Side-chain replacements in a nanobody against a DUF768 domain-containing protein

The surface this nanobody covers is mostly helical and rich in glutamate, with a methionine and a histidine lying among the charges. It belongs to a DUF768 domain-containing protein from Actinomycetota. All structures here are computed rather than measured, so every effect on binding is a prediction.

Target sequence: MSTSPDIAGKTEDRLIGFISKWLGRHMGNEELRRQIAGSGTEGLSPGQVEAVEELAEELDRVAPGERGHVEMVARETVEVLALGE

Starting nanobody: QVQLVESGGGLVQAGDSLRLSCAASGRTFNIRIMAWFRQAPGKEREFVAAIDLSDGITYYADSVRGRFTISKDNAKNTVNLRMNSLKSEDTAIYYCAARAFYYRRNRSSSTPFDYWGQGTQVTVSS

Co-folded model of the target and the binder:
Amino acid sequence: MSTSPDIAGKTEDRLIGFISKWLGRHMGNEELRRQIAGSGTEGLSPGQVEAVEELAEELDRVAPGERGHVEMVARETVEVLALGE
Amino acid sequence: QVQLVESGGGLVQAGDSLRLSCAASGRTFNIRIMAWFRQAPGKEREFVAAIDLSDGITYYADSVRGRFTISKDNAKNTVNLRMNSLKSEDTAIYYCAARAFYYRRNRSSSTPFDYWGQGTQVTVSS
């Protein structure tokens, strides 16, 4: 994990940033999966962990470059991360 | 509980159009997303289309984009799938599915959708 030791932000904010880049098509499926793995879920609520893990799972299931229903899961995950703060 | 009932399936010829409907009943206040999946004999069930009931955003599988349209009827708590330019490859049982809002979900699901209908058959003859 390449997280800076002096980060003032929360795990939620880092993940929201990555997922938002993916939603905006500035990041591919594999890169998002790597960023989720690198950020981890430490500090997240159980519900937030479940949402992030669901997104990671769906990213693993789809063919490279396919978006489909993963977009709906990603948008929901951003909301769960933002509201759980 | 939420119950989903599909209707509108049938036998059509290639090139025809068909409209499927899915009516939701029960605790529908908790439902955020409604979707269509389909399964042909001997194949895995596959995503077709979804609509987020809260904001109207739609999602489509690449194989149906441009031919199928998902829409909602707010007054009737129903979701429709209009299928144009049907091909024999579209032959399948079509299932309606629903996903609750995050704070209302049963978090034990191994799929992104919590509720499923019994399906309606669509057969496209060539």

Numbering runs sequentially along each chain, not by an antibody scheme. At the start, binder Ile33, Tyr59, Arg99 and Phe113 gather around target Met72, while framework Phe47 lies against target Gly68 and His69. Salt bridges join binder Arg32 to target Glu79, binder Arg99 to target Glu54 and Glu76, and binder Arg105 to target Glu54. Each step modifies the best design so far, called the template, and is compared with it.

1. Y102R is predicted to improve binding by a large margin. In CDR3, Tyr102 packs against target Val80, whereas the arginine forms salt bridges with target Glu50 and Glu54 and rests on Ala51. A long, positive side chain suits this acidic patch, which plausibly explains the gain in this background. The variant becomes the template.

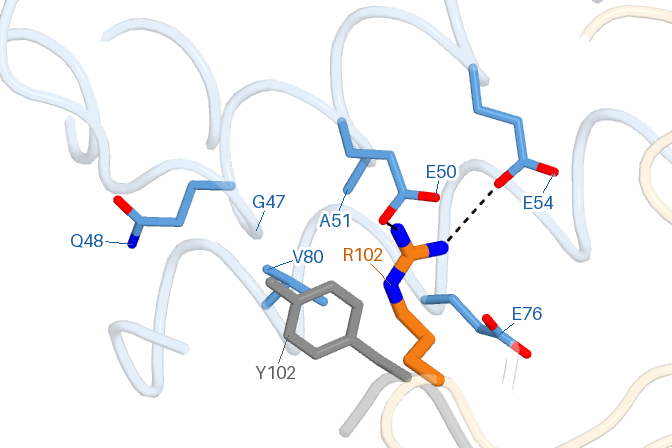
Y102R near target Glu50, Ala51, Glu54 and Val80, with the old side chain in gray, the new one in orange and target residues in blue. The close-ups each come from a single predicted structure, whose polar contacts are dashed; the discussion ignores those that don't recur across predictions.

2. Y103K ranks far worse. Tyr103, also in CDR3, has no consistent contact with the target, and the lysine only grazes target Glu50. Elsewhere, binder Arg99 loses its packing on target Met72. The added charge finds no firm partner in this pose, though the contacts hardly account for so large a drop.

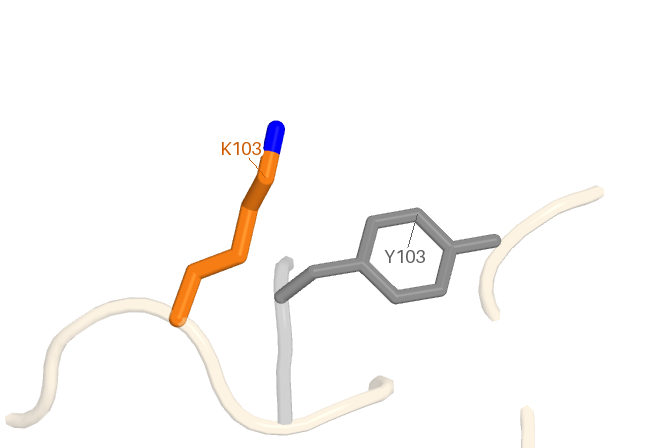
Y103K, with no target residue near enough to be drawn.

3. L53W + Y103K underperforms badly in silico. Neither Leu53 in CDR2 nor Tyr103 holds a steady contact in the template, and the variant cannot be placed reliably on the target. Since the lysine is already costly alone, this tells us little about the tryptophan.

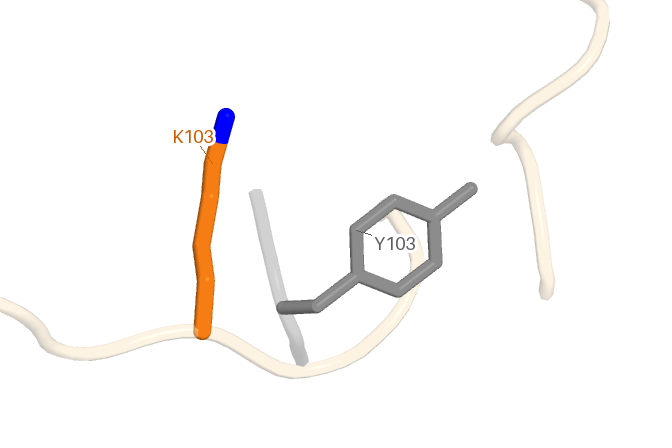
The Y103K site in the double variant, with no target residue in drawing range.

4. P112M comes out behind in the prediction. Pro112 in CDR3 lies against target Glu58, and methionine keeps that contact while also reaching target His69. However, binder Arg99 leaves target Met72, and binder Arg107 loses its salt bridge to target Glu57. Proline restricts the backbone, so it may be holding the loop in a useful shape.

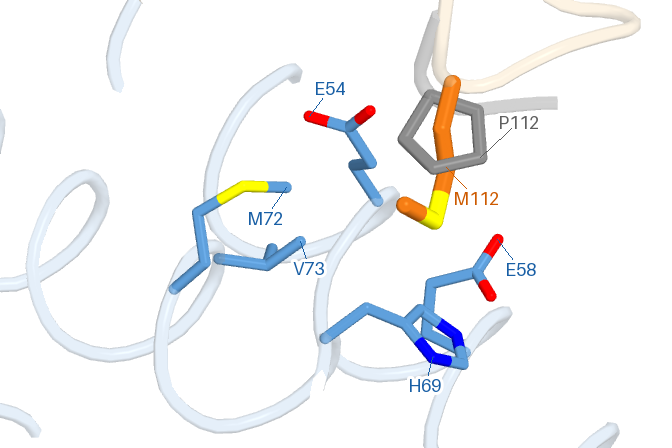
P112M beside target Glu54, Glu58, His69 and Met72.

5. R107K + S109I is predicted to impair binding severely. In CDR3, Arg107 packs along target Glu50 and Glu54 and bridges to Glu50 and Glu57, while the lysine merely brushes Glu50. Ser109 has only a marginal contact with target Arg61, and isoleucine makes no lasting one. Lysine keeps the charge but lacks arginine's broad, multiply hydrogen-bonding tip. That may matter, but the two replacements cannot be separated.

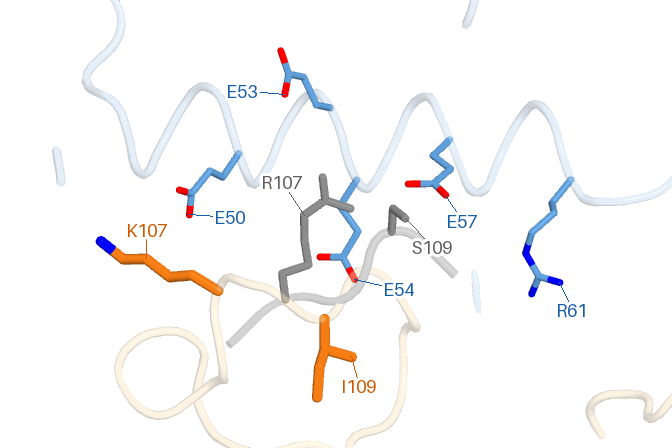
R107K + S109I with target Glu50, Glu54, Glu57 and Arg61.

6. With F113L, the design ranks far worse. Phe113 in CDR3 packs on target Met72, and with leucine there the model finds no trustworthy pose. Leucine is still hydrophobic, so the position seems to need the size or flat face of an aromatic ring, whether to meet the target or to support the loop.

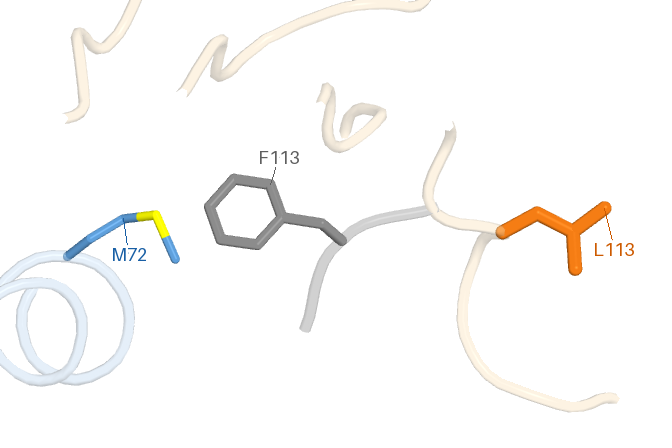
F113L by target Met72, with the variant laid onto the template's pose.

7. R32Y + S109T falls far behind in the prediction. Arg32 in CDR1 forms a salt bridge with target Glu79, which neutral tyrosine cannot reproduce, while Ser109 sits at the fringe near target Arg61. The variant's placement is uncertain. Losing the ion pair is a reasonable suspect, although the threonine may contribute.

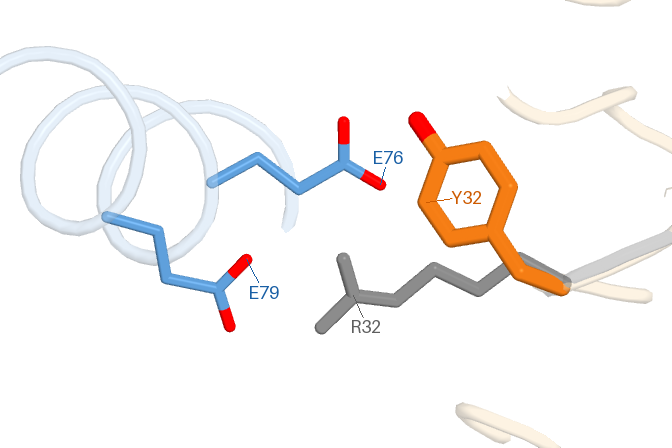
R32Y near target Glu76 and Glu79, superposed on the template's pose.

8. R102L underperforms in silico. The leucine packs against target Glu76, but gives up the arginine's salt bridges to target Glu50 and Glu54 and its contact with Ala51. A modest aliphatic contact apparently does not make up for those interactions.

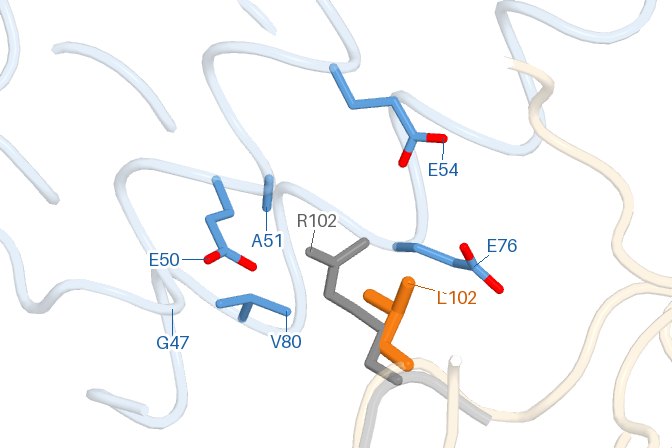
R102L among target Glu50, Ala51, Glu54 and Glu76.

9. P112D is predicted to impair binding strongly. Where proline rests on target Glu58, aspartate puts a negative charge close to both Glu54 and Glu58. It does pack against and hydrogen-bond to target His69, which binder Phe37 also reaches as the pose shifts. But binder Arg105 loses its bridge to target Glu54, and binder Arg99 comes off target Met72. Charge repulsion probably adds to the cost of removing the proline.

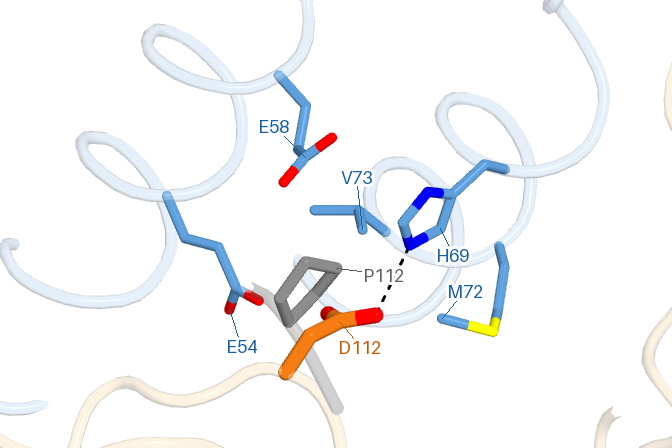
P112D with target Glu54, Glu58 and His69.

10. S109M ranks worse. The serine's faint contact with target Arg61 disappears, the methionine finds no steady partner, and binder Arg107 no longer bridges to target Glu57. With so little direct contact at this position, any effect may run through the shape of CDR3.

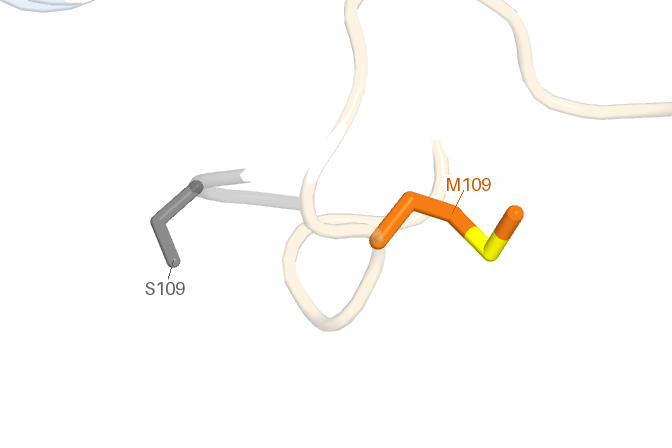
S109M, with the old binder laid onto the new pose and no target residue close enough to draw.

11. R105G + F113V underperforms heavily in silico. The replacements remove the arginine that pairs with target Glu54 and the ring that packs on target Met72, and no dependable pose results. Glycine may also loosen CDR3. The outcome agrees with step 6 in suggesting a need for an aromatic residue at 113, but either change could be responsible.

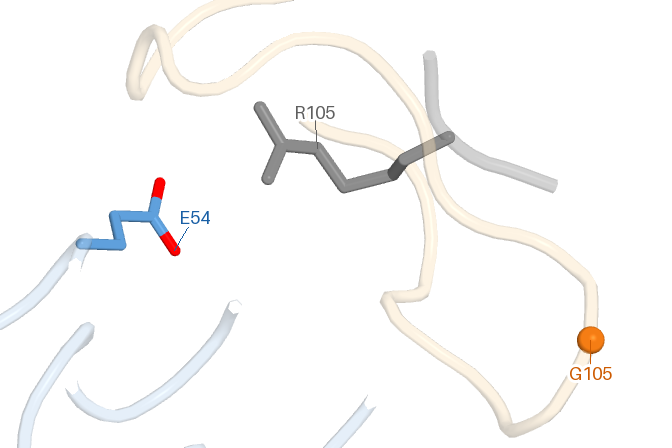
R105G near target Glu54, with the variant overlaid on the template's pose.

12. I57E + S109R comes out far behind in the prediction. Ile57 in CDR2 only skims target Arg75, as Ser109 does target Arg61. Glutamate could in principle pair with the first, while arginine would bring like charge toward the second. The modeled complex is too uncertain to show either, so the contacts leave the loss unexplained.

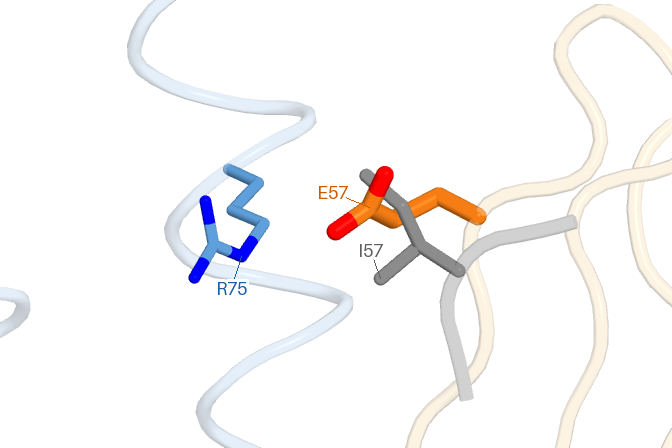
I57E next to target Arg75.

13. R102S ranks far worse, and the complex is no longer modeled with confidence. Serine has neither the charge to pair with target Glu50 and Glu54 nor the length to pack as the larger residues do. Tyrosine and leucine both retain a contact here, which suggests that reach matters as well as charge.

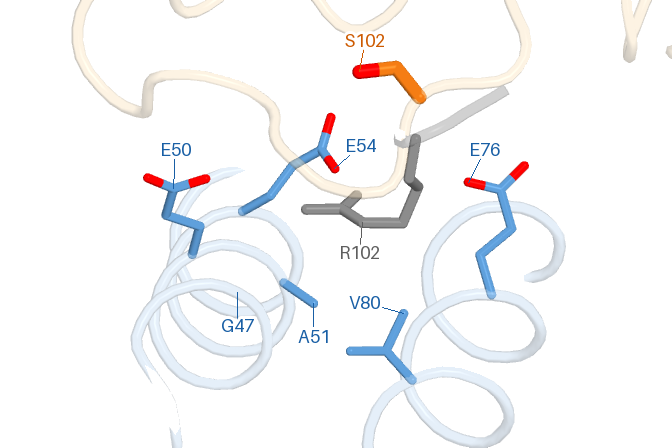
R102S with target Glu50, Ala51, Glu54, Glu76 and Val80.

14. Y59F + R102L is predicted to impair binding. In CDR2, phenylalanine keeps the tyrosine's packing on target Glu71, Met72 and Arg75, so the ring seems sufficient for those contacts. Leu102 again trades the bridges to target Glu50 and Glu54 for packing on Glu76, and binder Arg107 loses target Glu57. The result resembles R102L alone, so no clear cost can be assigned to the missing hydroxyl. The template still carries only Y102R.

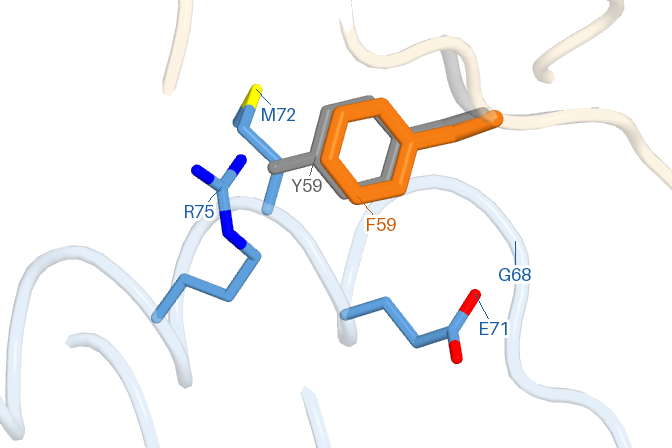
Y59F against target Gly68, Glu71, Met72 and Arg75.

15. Y103K + F113Y outperforms the template in silico. The pose shifts, and Lys103 forms a salt bridge with Glu85 at the target's C-terminus, where Tyr103 had no steady contact. The ring at 113 moves from target Met72 to His69, packing against it and gaining a hydrogen bond. Binder Arg107 loses its bridge to target Glu57. Because the lysine alone ranks far worse, the tyrosine appears to change its setting, but F113Y is not tested by itself. Both replacements are carried forward.

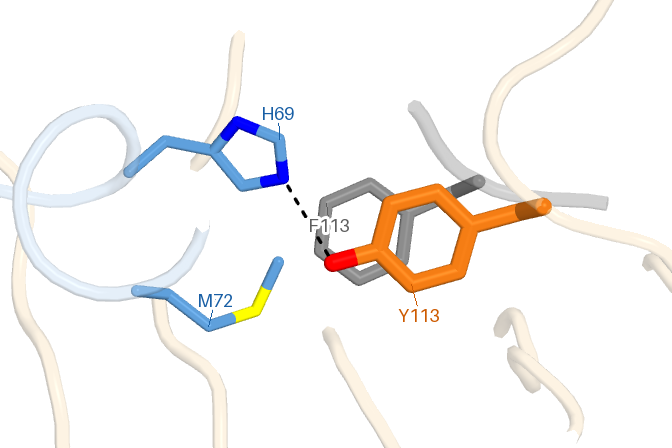
F113Y with target His69 and Met72.

16. I33Y comes out ahead in the prediction. In CDR1, the tyrosine keeps isoleucine's packing on target Met72 and extends to Glu76, with both packing and a hydrogen bond. A ring tipped with a hydroxyl suits this border between nonpolar and acidic surface. Framework Asp62 also gains packing and a backbone hydrogen bond with target Glu66, despite their like charges, while binder Arg99 comes off target Met72. Tyr33 joins the template.

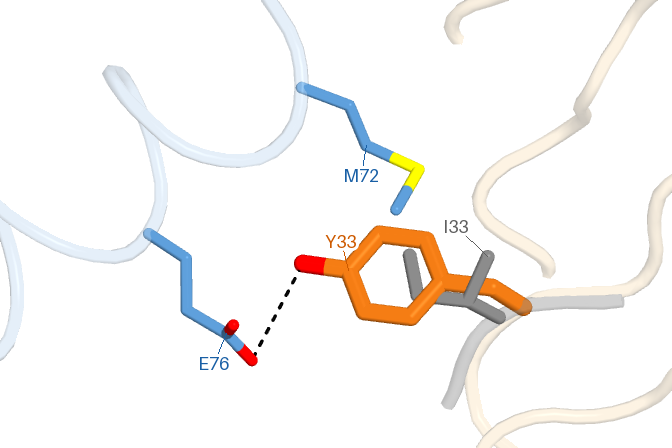
I33Y beside target Met72 and Glu76.

17. R99E is predicted to impair binding greatly. Arg99 in CDR3 bridges target Glu54 and Glu76, and after the charge reversal no convincing pose is found. A carboxylate between those glutamates would be expected to turn attraction into repulsion.

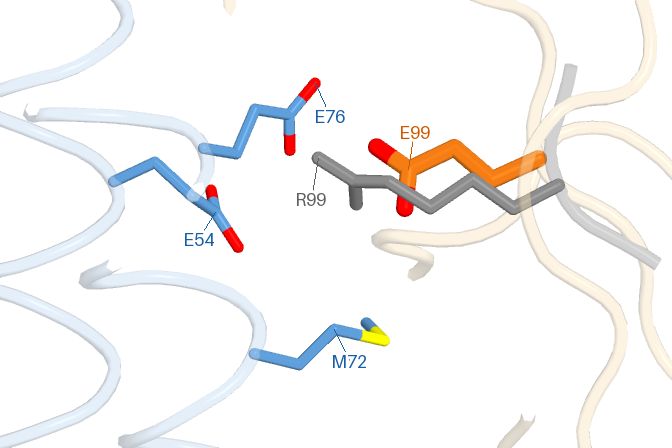
R99E with target Glu54, Met72 and Glu76.

18. Y113L ranks far worse. Leucine loses the tyrosine's hydrogen bond and packing with target His69 and makes no stable contact of its own. The disturbance spreads: binder Tyr33 loses its hydrogen bond to target Glu76, binder Asp62 leaves target Glu66, and binder Arg65 approaches the like charge of target Arg25. Binder Arg99 does regain target Met72. The ring at 113 seems to help seat the whole nanobody.

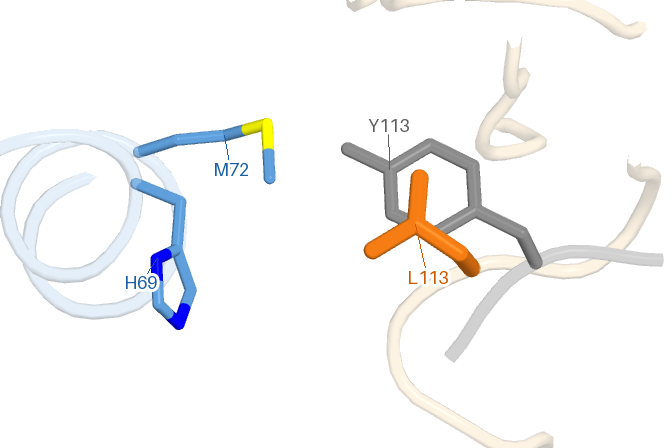
Y113L near target His69 and Met72.

19. R102Y leaves predicted binding about the same. The restored tyrosine packs on target Val80, giving up the arginine's bridges to target Glu50 and Glu54 and its packing on Ala51 and Glu76. The large advantage of arginine in step 1 thus depends on the background, perhaps because the later replacements now steady the pose. The template keeps Arg102.

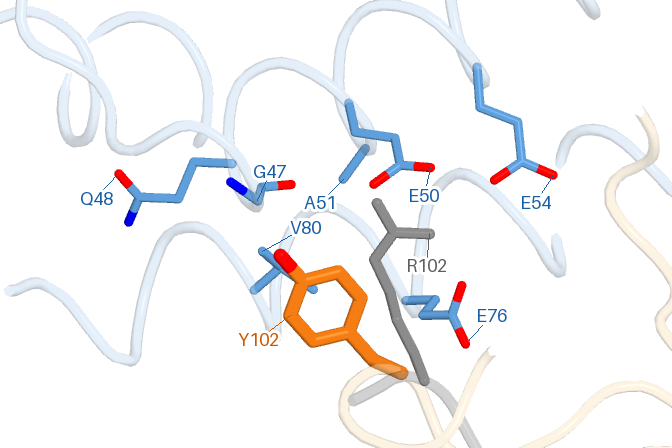
R102Y among target Glu50, Ala51, Glu54, Glu76 and Val80.

The best design is the one from step 16, carrying I33Y + Y102R + Y103K + F113Y. It ranks far better than the starting nanobody, and its interface is predicted with confidence.

Final nanobody: QVQLVESGGGLVQAGDSLRLSCAASGRTFNIRYMAWFRQAPGKEREFVAAIDLSDGITYYADSVRGRFTISKDNAKNTVNLRMNSLKSEDTAIYYCAARAFRKRRNRSSSTPYDYWGQGTQVTVSS

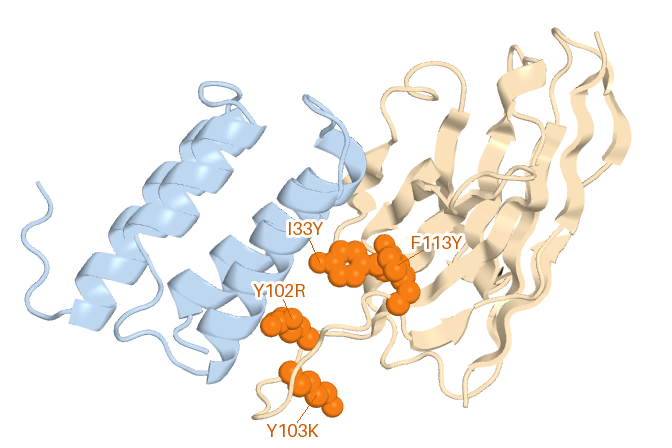
The final complex, with the target in pale blue, the binder in pale orange and the side chains that differ from the start as orange spheres.

For this target, the predictions favor aromatic rings over the patch around His69 and Met72, with arginines reaching the nearby glutamates. Binder position 113 wants a ring, and tyrosine there can hydrogen-bond to target His69. Tyrosine at binder position 33 spans target Met72 and Glu76. Binder Phe47 and Tyr59 complete the packing over target Gly68, His69, Glu71, Met72 and Arg75, with binder Asp62 meeting target Glu66.

On the acidic side, the models favor keeping binder Arg99 between target Glu54 and Glu76 and, on less direct evidence, binder Arg32 at target Glu79. Binder position 102 needs a large side chain: arginine for target Glu50 and Glu54 or, in the final background, tyrosine for target Val80. Lys103 is supported only alongside Tyr113, and its bridge to target Glu85 is not among the final design's steady contacts.

The changes to avoid, by these predictions, are acidic residues at binder positions 99 and 112, aliphatic residues at 113, and serine or leucine at 102. Pro112 and Ser109 are best left alone, since no variant that replaces either matches its template.